# Antibody Fv design against a Muribaculaceae YhcH/YjgK/YiaL family protein

Target sequence: MIIGKLSDTQSVERLHPLFRDAFEWLRANAATAHVAGISPVVLKEGKLWANVETPQMKAREEQVLEVHRKYIDIHVPVDKVEVMGYLPTSSLKQVREAYDANRDIAFYTDAPMAYVTIQPGEFAIVTPEDAHAPIIGEGEVKKICVKVECGY

Starting heavy (HC) and light (LC) chains, each numbered sequentially: VH: EVQLVESGGGLVQPGGSLRLSCAASGFELLLFAMHWVRQAPGKGLEWVASIFQLQGSKSYADSVKGRFTISADTSKNTAYLQMNSLRAEDTAVYYCARDHEFSRYTWFEVPFDYWGQGTLVTVSS VL: DIQMTQSPSSLSASVGDRVTITCRASQSVSVRGVAWYQQKPGKAPKLLIYSASKLASGVPSRFSGSRSGTDFTLTISSLQPEDFATYYCQQYHLGSGVTFGQGTKVELK

Folding the sequences together gives this model.
């Protein structure tokens, strides 16, 4: 898991060929993307897109860990703080929902080892090795999640 | 207004082929999962195939694996079902259906919120 | 394979009756993959319930869905003339597939 500021991504952009495109789009669009009401925003078909949503956040004890296999996530809260739980995928033991290849997701009831706070203007990158419990907080949050194809 | 229009049904001999089309309007096909469901005369609903365009994944019922291929052409806003090696038991009305709006936070709910009118496929000698 | 066994296969009822249709999964399934559809003769199916208990847009509140163990239930609290139709449950199988129940025909008594 990598946490940082959208204004300071030079080192992170070297980790994946598509990260530069992702962070350029985020810097240019994250503050206003919800005004258009379009989701997802496709940047490269099958490889790079942004989910632009306003989910109801969940209590810490309500939220479960999720894991992906095909795509990396870049999580960006827009209008308020998001708390995110973390556990290494290799530590997962308690399946709630088996992996669905069509939607690239599985869910687990294991307890996170850590919780992190992500502010507006910040990001969290999670890879298939990072199980995460997103959208912990109160009320609705304007949020962007960028999906980036693995295997570069 | 969301609309799905199937076409390409008809009469075909056993062992023959047909290509069904599902023309979508009122939404961008790329942004939704698309499904084919069939109904034999006087029978219930049977799921046939699904395509998830963003993830590039496809799935098929065991009864059609290796014979049918689901695809989409997002530039034409159209989904397809290529049906090969047709059998009498493939005789049905074929519906295309759109997944309910996929939210990242309500994922793997597979409610088909819009359906086409159906197209009849008859496999008979 | 998960099988969805729907019961009854048909029933007769009067306007105003409470109607209950059950769909049993052959093994434990997620409520999030469970949906209910209404189909009238010569028409495409229409979504009623998703995630086992959530009403689709425009569906009257007399329709409800619930779960008990591996049993999923569609209830019509007060049957209306337009509710005479065939009803199907659906389950999304994690990892590959979709299964429908065999259907329940609701007929006027």
């Amino acid at each position: 898991m990598i946490i940082g500021k959208l204004s300071d991504t030079q080192s992170v952009e070297r980790l994946h060929p598509l990260f530069r495109d992702a962070f350029e789009w985020l810097r240019a669009n994250a503050a206003t993307a919800h005004v258009a009401g379009i989701s997802p925003v496709v940047l490269k078909e099958g490889k790079l897109w942004a989910n632009v949503e306003t989910p109801q956040m969940k209590a810490r004890e309500e939220q479960v860990l999720e894991v992906h296999r095909k795509y990396i996530d870049i999580h960006v809260p827009v209008d308020k703080v998001e708390v995110m739980g973390y556990l290494p995928t290799s530590s997962l033991k308690q399946v709630r929902e088996a992996y669905d290849a069509n939607r690239d997701i599985a869910f687990y009831t294991d307890a996170p080892m850590a919780y992190v706070t992500i502010q507006p203007g910040e990001f969290a990158i999670v890879t298939p090795e990072d199980a995460h419990a997103p959208i912990i907080g109160e009320g609705e949050v304007k949020k962007i999640c960028v999906k980036v194809e693995c295997g570069y | 207004e969301v609309q799905l229009v199937e076409s390409g049904g008809g009469l075909v001999q056993p062992g023959g082929s047909l290509r069904l089309s599902c023309a979508a309007s009122g939404f961008e096909l790329l942004l939704f999962a698309m499904h084919w469901v069939r109904q034999a005369p006087g029978k219930g609903l049977e799921w046939v195939a699904s395509i998830f365009q963003l993830q590039g994944s496809k799935s098929y019922a065991d009864s059609v694996k290796g014979r049918f291929t689901i695809s989409a052409d997002t530039s034409k806003n159209t989904a397809y079902l290529q049906m090969n090696s047709l059998r009498a038991e493939d005789t049905a009305v074929y519906y295309c259906a759109r997944d309910h709006e996929f939210s990242r936070y309500t994922w793997f709910e597979v409610p088909f919120d819009y359906w086409g009118q159906g197209t009849l496929v008859t496999v008979s000698s | 394979d998960i099988q969805m066994t729907q019961s009854p296969s048909s029933l007769s009822a009067s306007v105003g009756d409470r109607v209950t249709i059950t769909c049993r999964a052959s093994q434990s399934v997620s409520v999030r993959g469970v949906a209910w559809y209404q189909q009238k003769p010569g028409k495409a199916p229409k979504l009623l319930i998703y995630s086992a208990s959530k009403l689709a847009s425009g569906v009257p509140s007399r329709f409800s869905g619930s779960r008990s163990g591996t049993d999923f239930t569609l209830t019509i609290s007060s049957l209306q003339p337009e509710d005479f139709a065939t009803y199907y449950c659906q389950q999304y199988h994690l990892g590959s597939g979709v299964t429908f129940g065999q259907g329940t025909k609701v007929e006027l008594k």

All structures and binding effects here are predictions, not measurements, and may be mistaken.

## Round 1

HC R104→Q replaces a CDR-H3 arginine that forms salt bridges with target E66 and D73, bonds to E53 and H75, and touches C145. The variant ranks better and becomes the reference. Glutamine keeps only the E53 backbone bond and the C145 contact. Arginine also lay near target K147, so repulsion and the cost of burying charge may have outweighed its salt bridges.

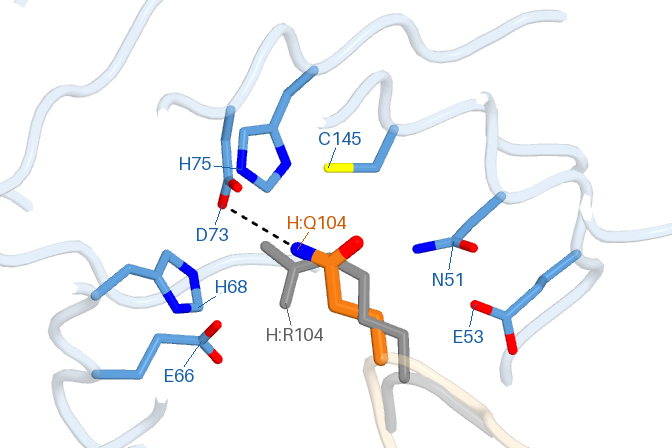
HC R104→Q (old side chain gray, new orange) beside target E53, E66, D73 and C145 (blue). These views use one predicted model apiece and draw its polar contacts as dashes; the text counts only contacts that most of the models share.

## Round 2

HC L54→R + F108→Y alters a CDR-H2 leucine lying against target P40 and W49 and a CDR-H3 ring touching target F107. The calculation strongly disfavors the pair. No reliable pose emerges, so a mismatch between arginine and the nonpolar patch is only a guess.

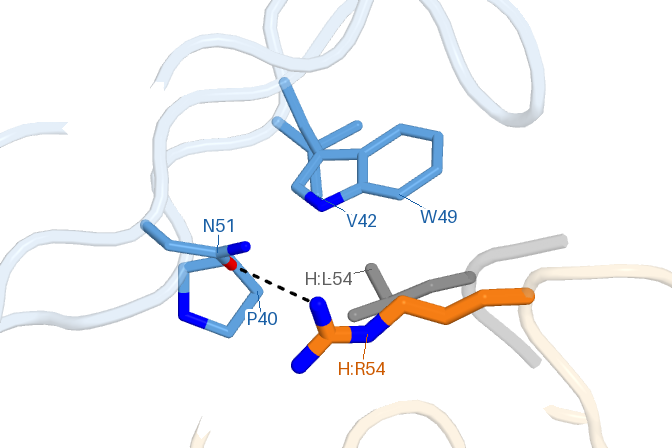
HC L54→R with target P40, V42 and W49.

## Round 3

In HC Q55→G + D99→E + E101→Q + W107→P, the outgoing Q55 touches target Y71, D99 pairs with R103, E101 has no lasting partner, and W107 covers R103 and I105. The calculation favors the set, which is carried forward. E99 keeps the salt bridge, G55 and P107 make backbone bonds to Y71 and R103, and Q101 grazes S39 and P40. Proline, against target I105 and F107, may also stiffen CDR-H3, but no substitution can be credited alone.

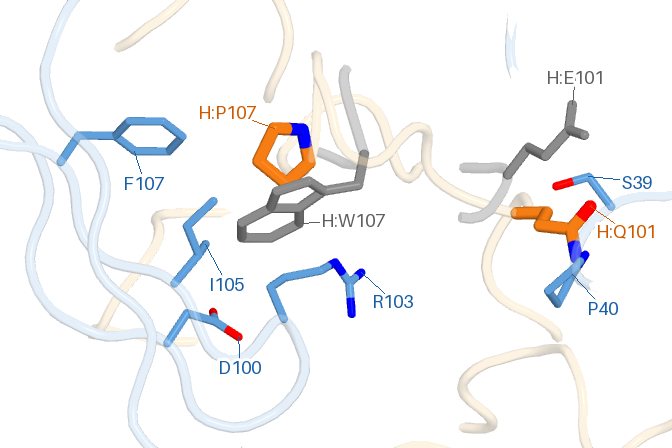
HC W107→P + E101→Q with target S39, P40, R103, I105 and F107.

## Round 4

HC F108→R changes a residue now without a consistent target contact. It ranks about level, and the reference stays. Arginine pairs with target E97 but approaches R96, so attraction and repulsion may cancel.

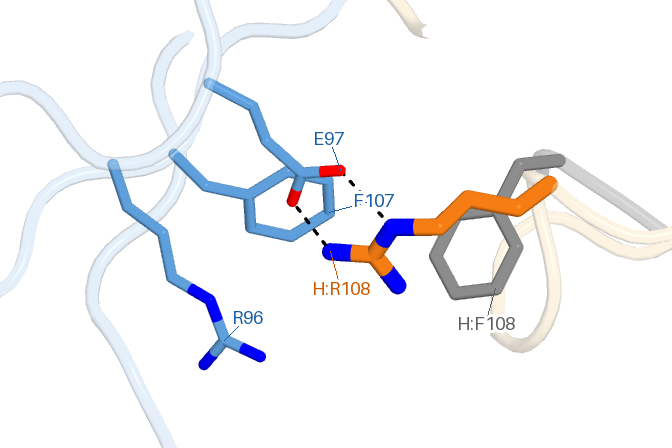
HC F108→R with target R96, E97 and F107.

## Round 5

HC S50→T + Q104→F + LC Y92→D + G95→H replaces hydrogen-bond partners of target N102 (S50), N51 and E53 (Q104) and D100 (Y92), plus a CDR-L3 glycine skimming A98–D100. By the model, this variant is far less likely to bind and is dropped. The pose shifts, with F104 reaching target H75, P134 and K143 and D92 pairing with R103. These gains apparently cannot offset the lost bonds to N51, D100 and N102.

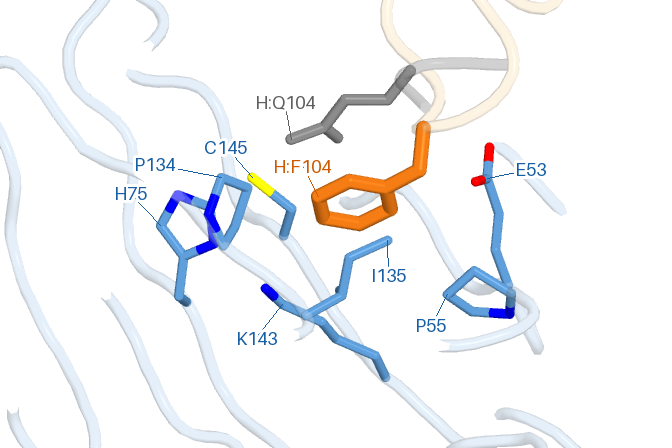
HC Q104→F with target E53, H75, P134, K143 and C145.

## Round 6

HC S57→I + Y105→P removes a CDR-H2 serine bonded to target A101 and N102 and a CDR-H3 tyrosine resting on E53, P55 and I135. The result is far inferior by the score and has no dependable pose. Losing the hydroxyl, losing the ring or constraining the loop could each be responsible.

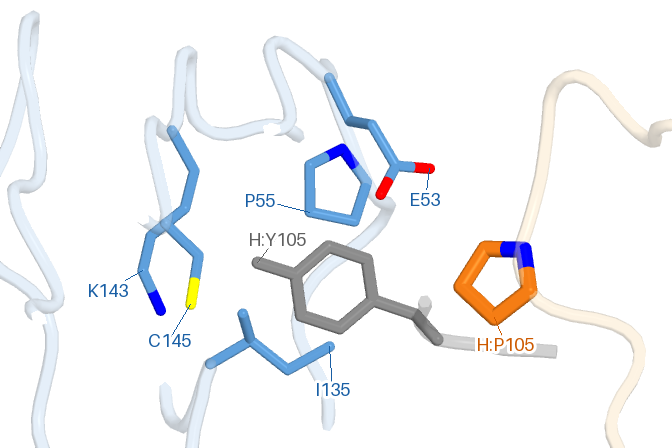
HC Y105→P, overlaid on the reference pose, with target E53, P55 and I135.

## Round 7

For HC L30→R + G55→W + LC Y92→K, the old partners are target V42 and E45, Y71, and D100, respectively. The combination is computed to be highly unfavorable. R30 pairs with E45 and W55 spreads across W49, Y71 and N102–D104. However, K92 sits near target R103 and HC S57 loses its N102 bond, suggesting repulsion and crowding.

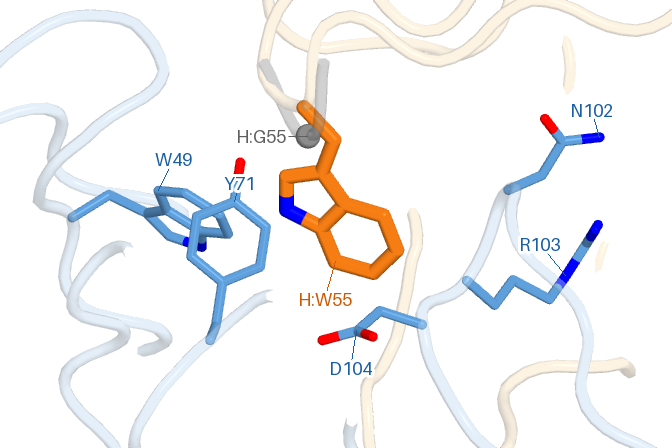
HC G55→W with target W49, Y71, N102 and R103.

## Round 8

HC L30→I + S57→R + F102→L + LC G95→Y changes residues that meet target V42 and E45, A101 and N102, R103, and, faintly, A98–D100. It ranks worse than the reference. R57 loses the N102 hydrogen bond and approaches target K70, while L102 leaves R103; either could hurt. I30 retains only E45, and Y95 finds no partner.

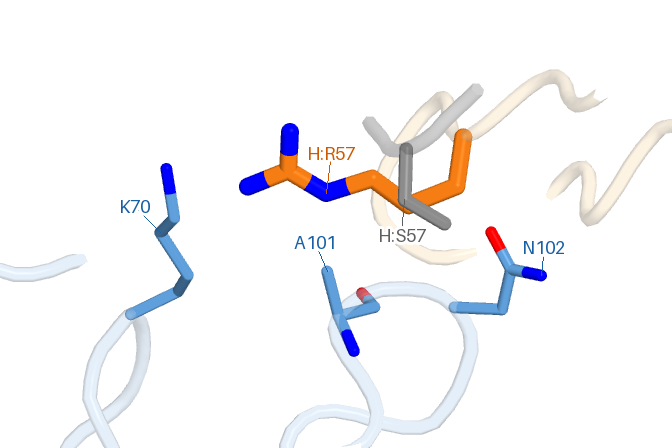
HC S57→R with target K70, A101 and N102.

## Round 9

HC L31→Y + Y105→L exchanges the CDR-H1 leucine on target P40 and the tyrosine on E53, P55 and I135. Binding is much less likely, by the model. Both new residues touch more of the target, but the pose moves and HC Q104 loses its bonds to N51 and E53. The added contacts may come at the cost of seating CDR-H3.

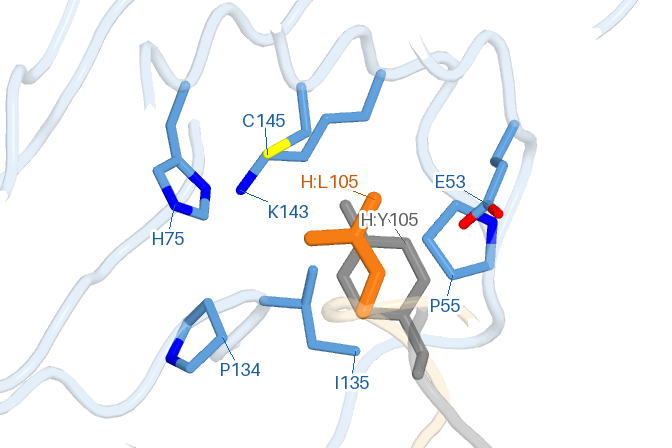
HC Y105→L with target E53, P55, I135 and K143.

## Round 10

In HC L31→F + S103→A + LC L94→R, the original L31 touches target P40, S103 bonds to E53, and L94 contacts E97, D100 and F107. This set is heavily disfavored by the calculation. The antibody docks differently, with F31 now by target R96, E97 and F107, while A103 and R94 make only glancing contact. The rearrangement obscures which substitution matters.

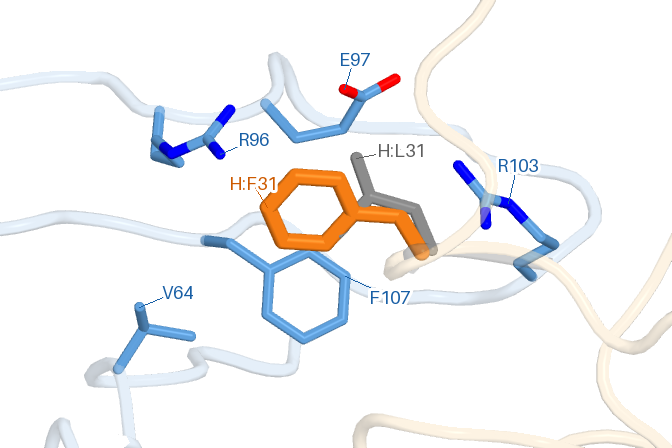
HC L31→F with target R96, E97, R103 and F107, the earlier binder overlaid on the variant's pose.

## Round 11

HC Q53→R + T106→N changes a CDR-H2 residue brushing target E45 and a CDR-H3 residue with no regular partner. The pair is superior by the score and joins the reference. R53 lies against target P40 and bonds to N51, and HC F52 gains contact with N102 and R103. N106 remains unengaged, so arginine's reach is the likelier explanation, though it is not tested alone.

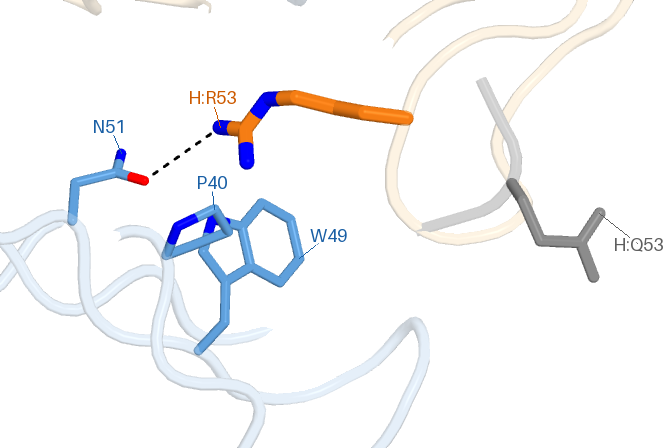
HC Q53→R with target P40, W49 and N51, the earlier binder overlaid on the variant's pose.

## Round 12

HC P107→M + LC Y92→Q replaces the proline contacting target R103, I105 and F107 and the tyrosine contacting D100 and R103. The calculation disfavors it. M107 loses the R103 backbone bond and the F107 contact, while Q92 bonds to R103 but leaves D100. A looser CDR-H3 may contribute.

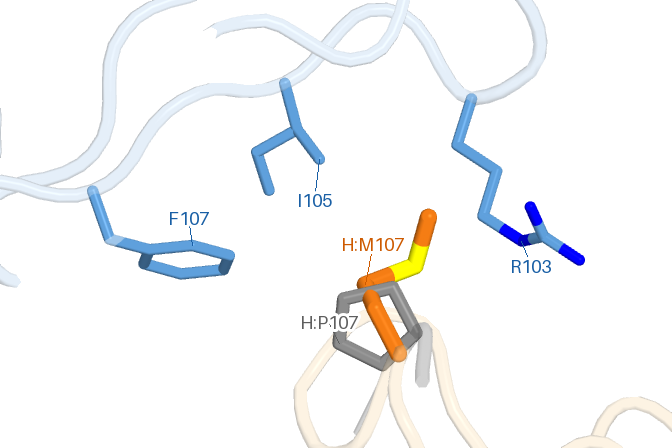
HC P107→M with target R103, I105 and F107.

## Round 13

HC L31→I + LC Y92→L + L94→F + G95→R alters the contact with target P40 and three CDR-L3 residues around D100. The score is essentially unchanged, and the reference is kept. I31 still meets P40. L92 and F94 engage only weakly, but R95 bonds to the target Y99 backbone, perhaps compensating.

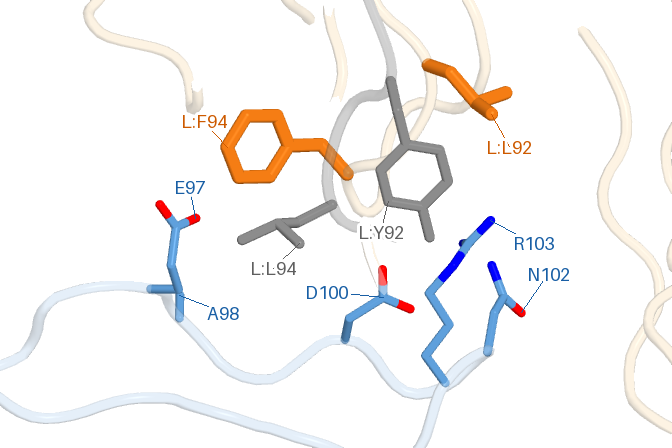
LC L94→F + Y92→L with target E97, D100 and R103.

## Round 14

In HC A33→S + F102→Y + F108→R, the old A33 has no consistent contact, F102 grazes target E53, and F108 now touches E97, D100 and F107. The set is computed to be favorable and becomes the reference. Y102 lies against target R103, R108 pairs with E97 and retains F107, and S33 stays unengaged. Since F108→R alone made little difference in round 4, the gain may depend on its companions or on the round 11 substitutions.

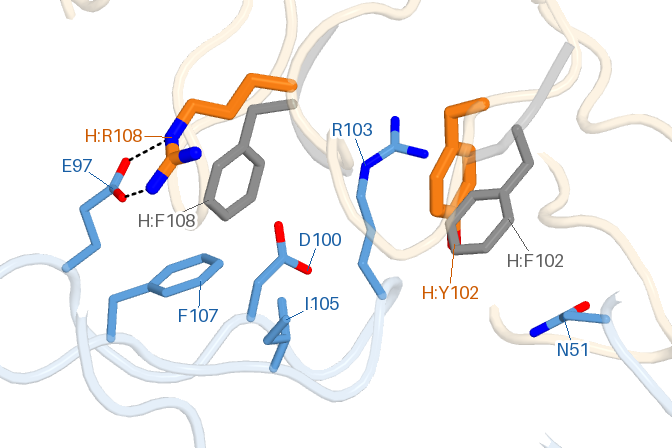
HC F108→R + F102→Y with target E97, D100, R103 and F107.

## Round 15

HC F52→Y + S103→D + LC Y92→F changes a ring on target N102 and R103, the serine bonded to E53, and the tyrosine bonded to D100 and R103. The variant ranks far worse. Both rings still meet R103, but F92 lacks the bonding hydroxyl, D103 disengages, and HC Q104 loses its N51 and E53 bonds. Repulsion between aspartate and target E53 plausibly unsettles the loop.

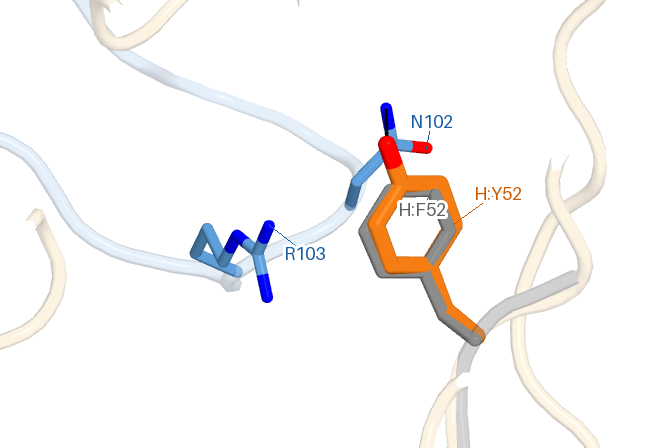
HC F52→Y with target N102 and R103.

## Round 16

Before HC S57→A + Y102→F + Y105→N, S57 bonds to target N102, Y102 touches R103, and Y105 spans E53, P55, P134, I135 and K143. The variant is markedly inferior by the score. F102 keeps its contact, but A57 loses the hydrogen bond and N105 reaches only E53 and P55. Leaving the P134–I135 surface uncovered is a likely cost.

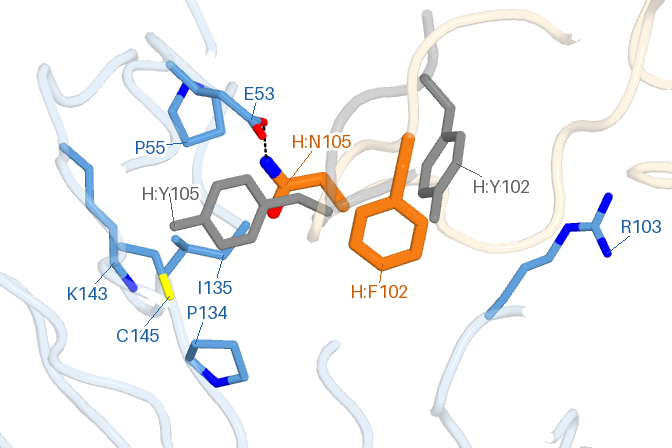
HC Y105→N + Y102→F with target E53, P55, R103, P134 and I135.

## Round 17

HC L54→G removes the side chain lying on target P40 and W49. It is computed to be unfavorable and is not kept. Glycine only skims target E45 and G46, and a bond from HC R53 to N51 evidently does not compensate. This single substitution suggests that nonpolar cover matters here.

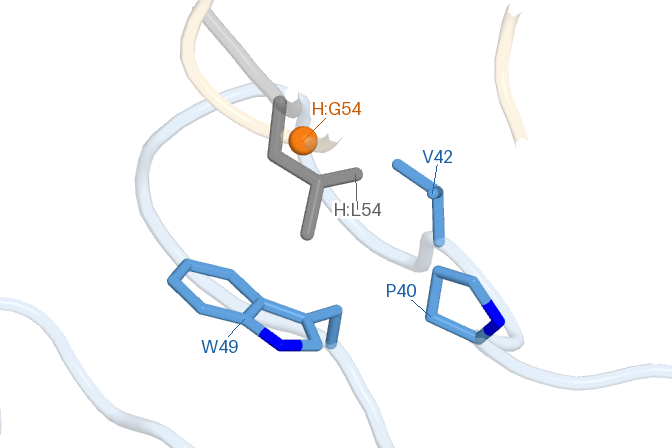
HC L54→G with target P40, V42 and W49.

## The resulting design and the target's preferences

The best design is the round 14 reference, which ranks far better than the start and has a confidently predicted interface. It carries HC A33→S + Q53→R + Q55→G + D99→E + E101→Q + F102→Y + R104→Q + T106→N + W107→P + F108→R, with LC unchanged.

Final sequence: VH: EVQLVESGGGLVQPGGSLRLSCAASGFELLLFSMHWVRQAPGKGLEWVASIFRLGGSKSYADSVKGRFTISADTSKNTAYLQMNSLRAEDTAVYYCAREHQYSQYNPREVPFDYWGQGTLVTVSS VL: DIQMTQSPSSLSASVGDRVTITCRASQSVSVRGVAWYQQKPGKAPKLLIYSASKLASGVPSRFSGSRSGTDFTLTISSLQPEDFATYYCQQYHLGSGVTFGQGTKVELK

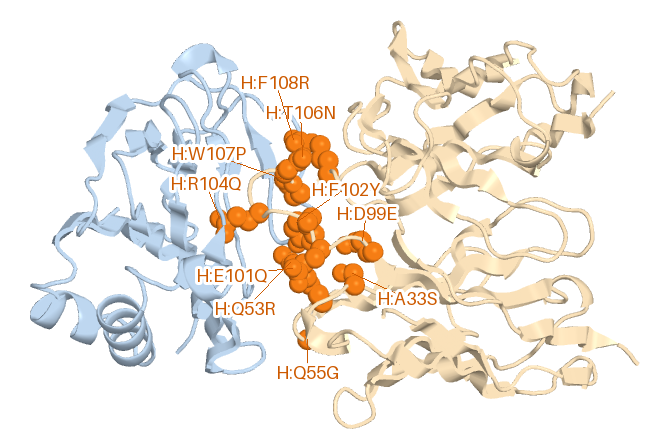
The final complex, target pale blue and binder pale orange, with side chains that differ from the start as orange spheres.

The predictions favor a CDR-H3 anchored on the target strand carrying N51 and E53, through a small hydroxyl at HC 103 and neutral glutamine at HC 104. Beside them, tyrosine at HC 105 covers target P55, P134, I135 and K143. Leucines at HC 31 and 54 cover target P40, and L54 also meets W49.

On the target's E97–F107 stretch, the favored arrangement surrounds R103 with an acid at HC 99 and aromatic rings at HC 52, HC 102 and LC 92. HC S57 bonds to target N102, HC P107 rests on F107, and HC R108 pairs with E97.

The calculations argue against arginine at HC 104 and against stripping the side chain from HC 54. More tentatively, since these substitutions came in groups, they discourage replacing HC S57, S103 or Y105, putting large rings at HC 31 or 55, and placing like charges beside target E53, K70 or R103. Extra contacts offer little predicted benefit when the anchoring hydrogen bonds are lost.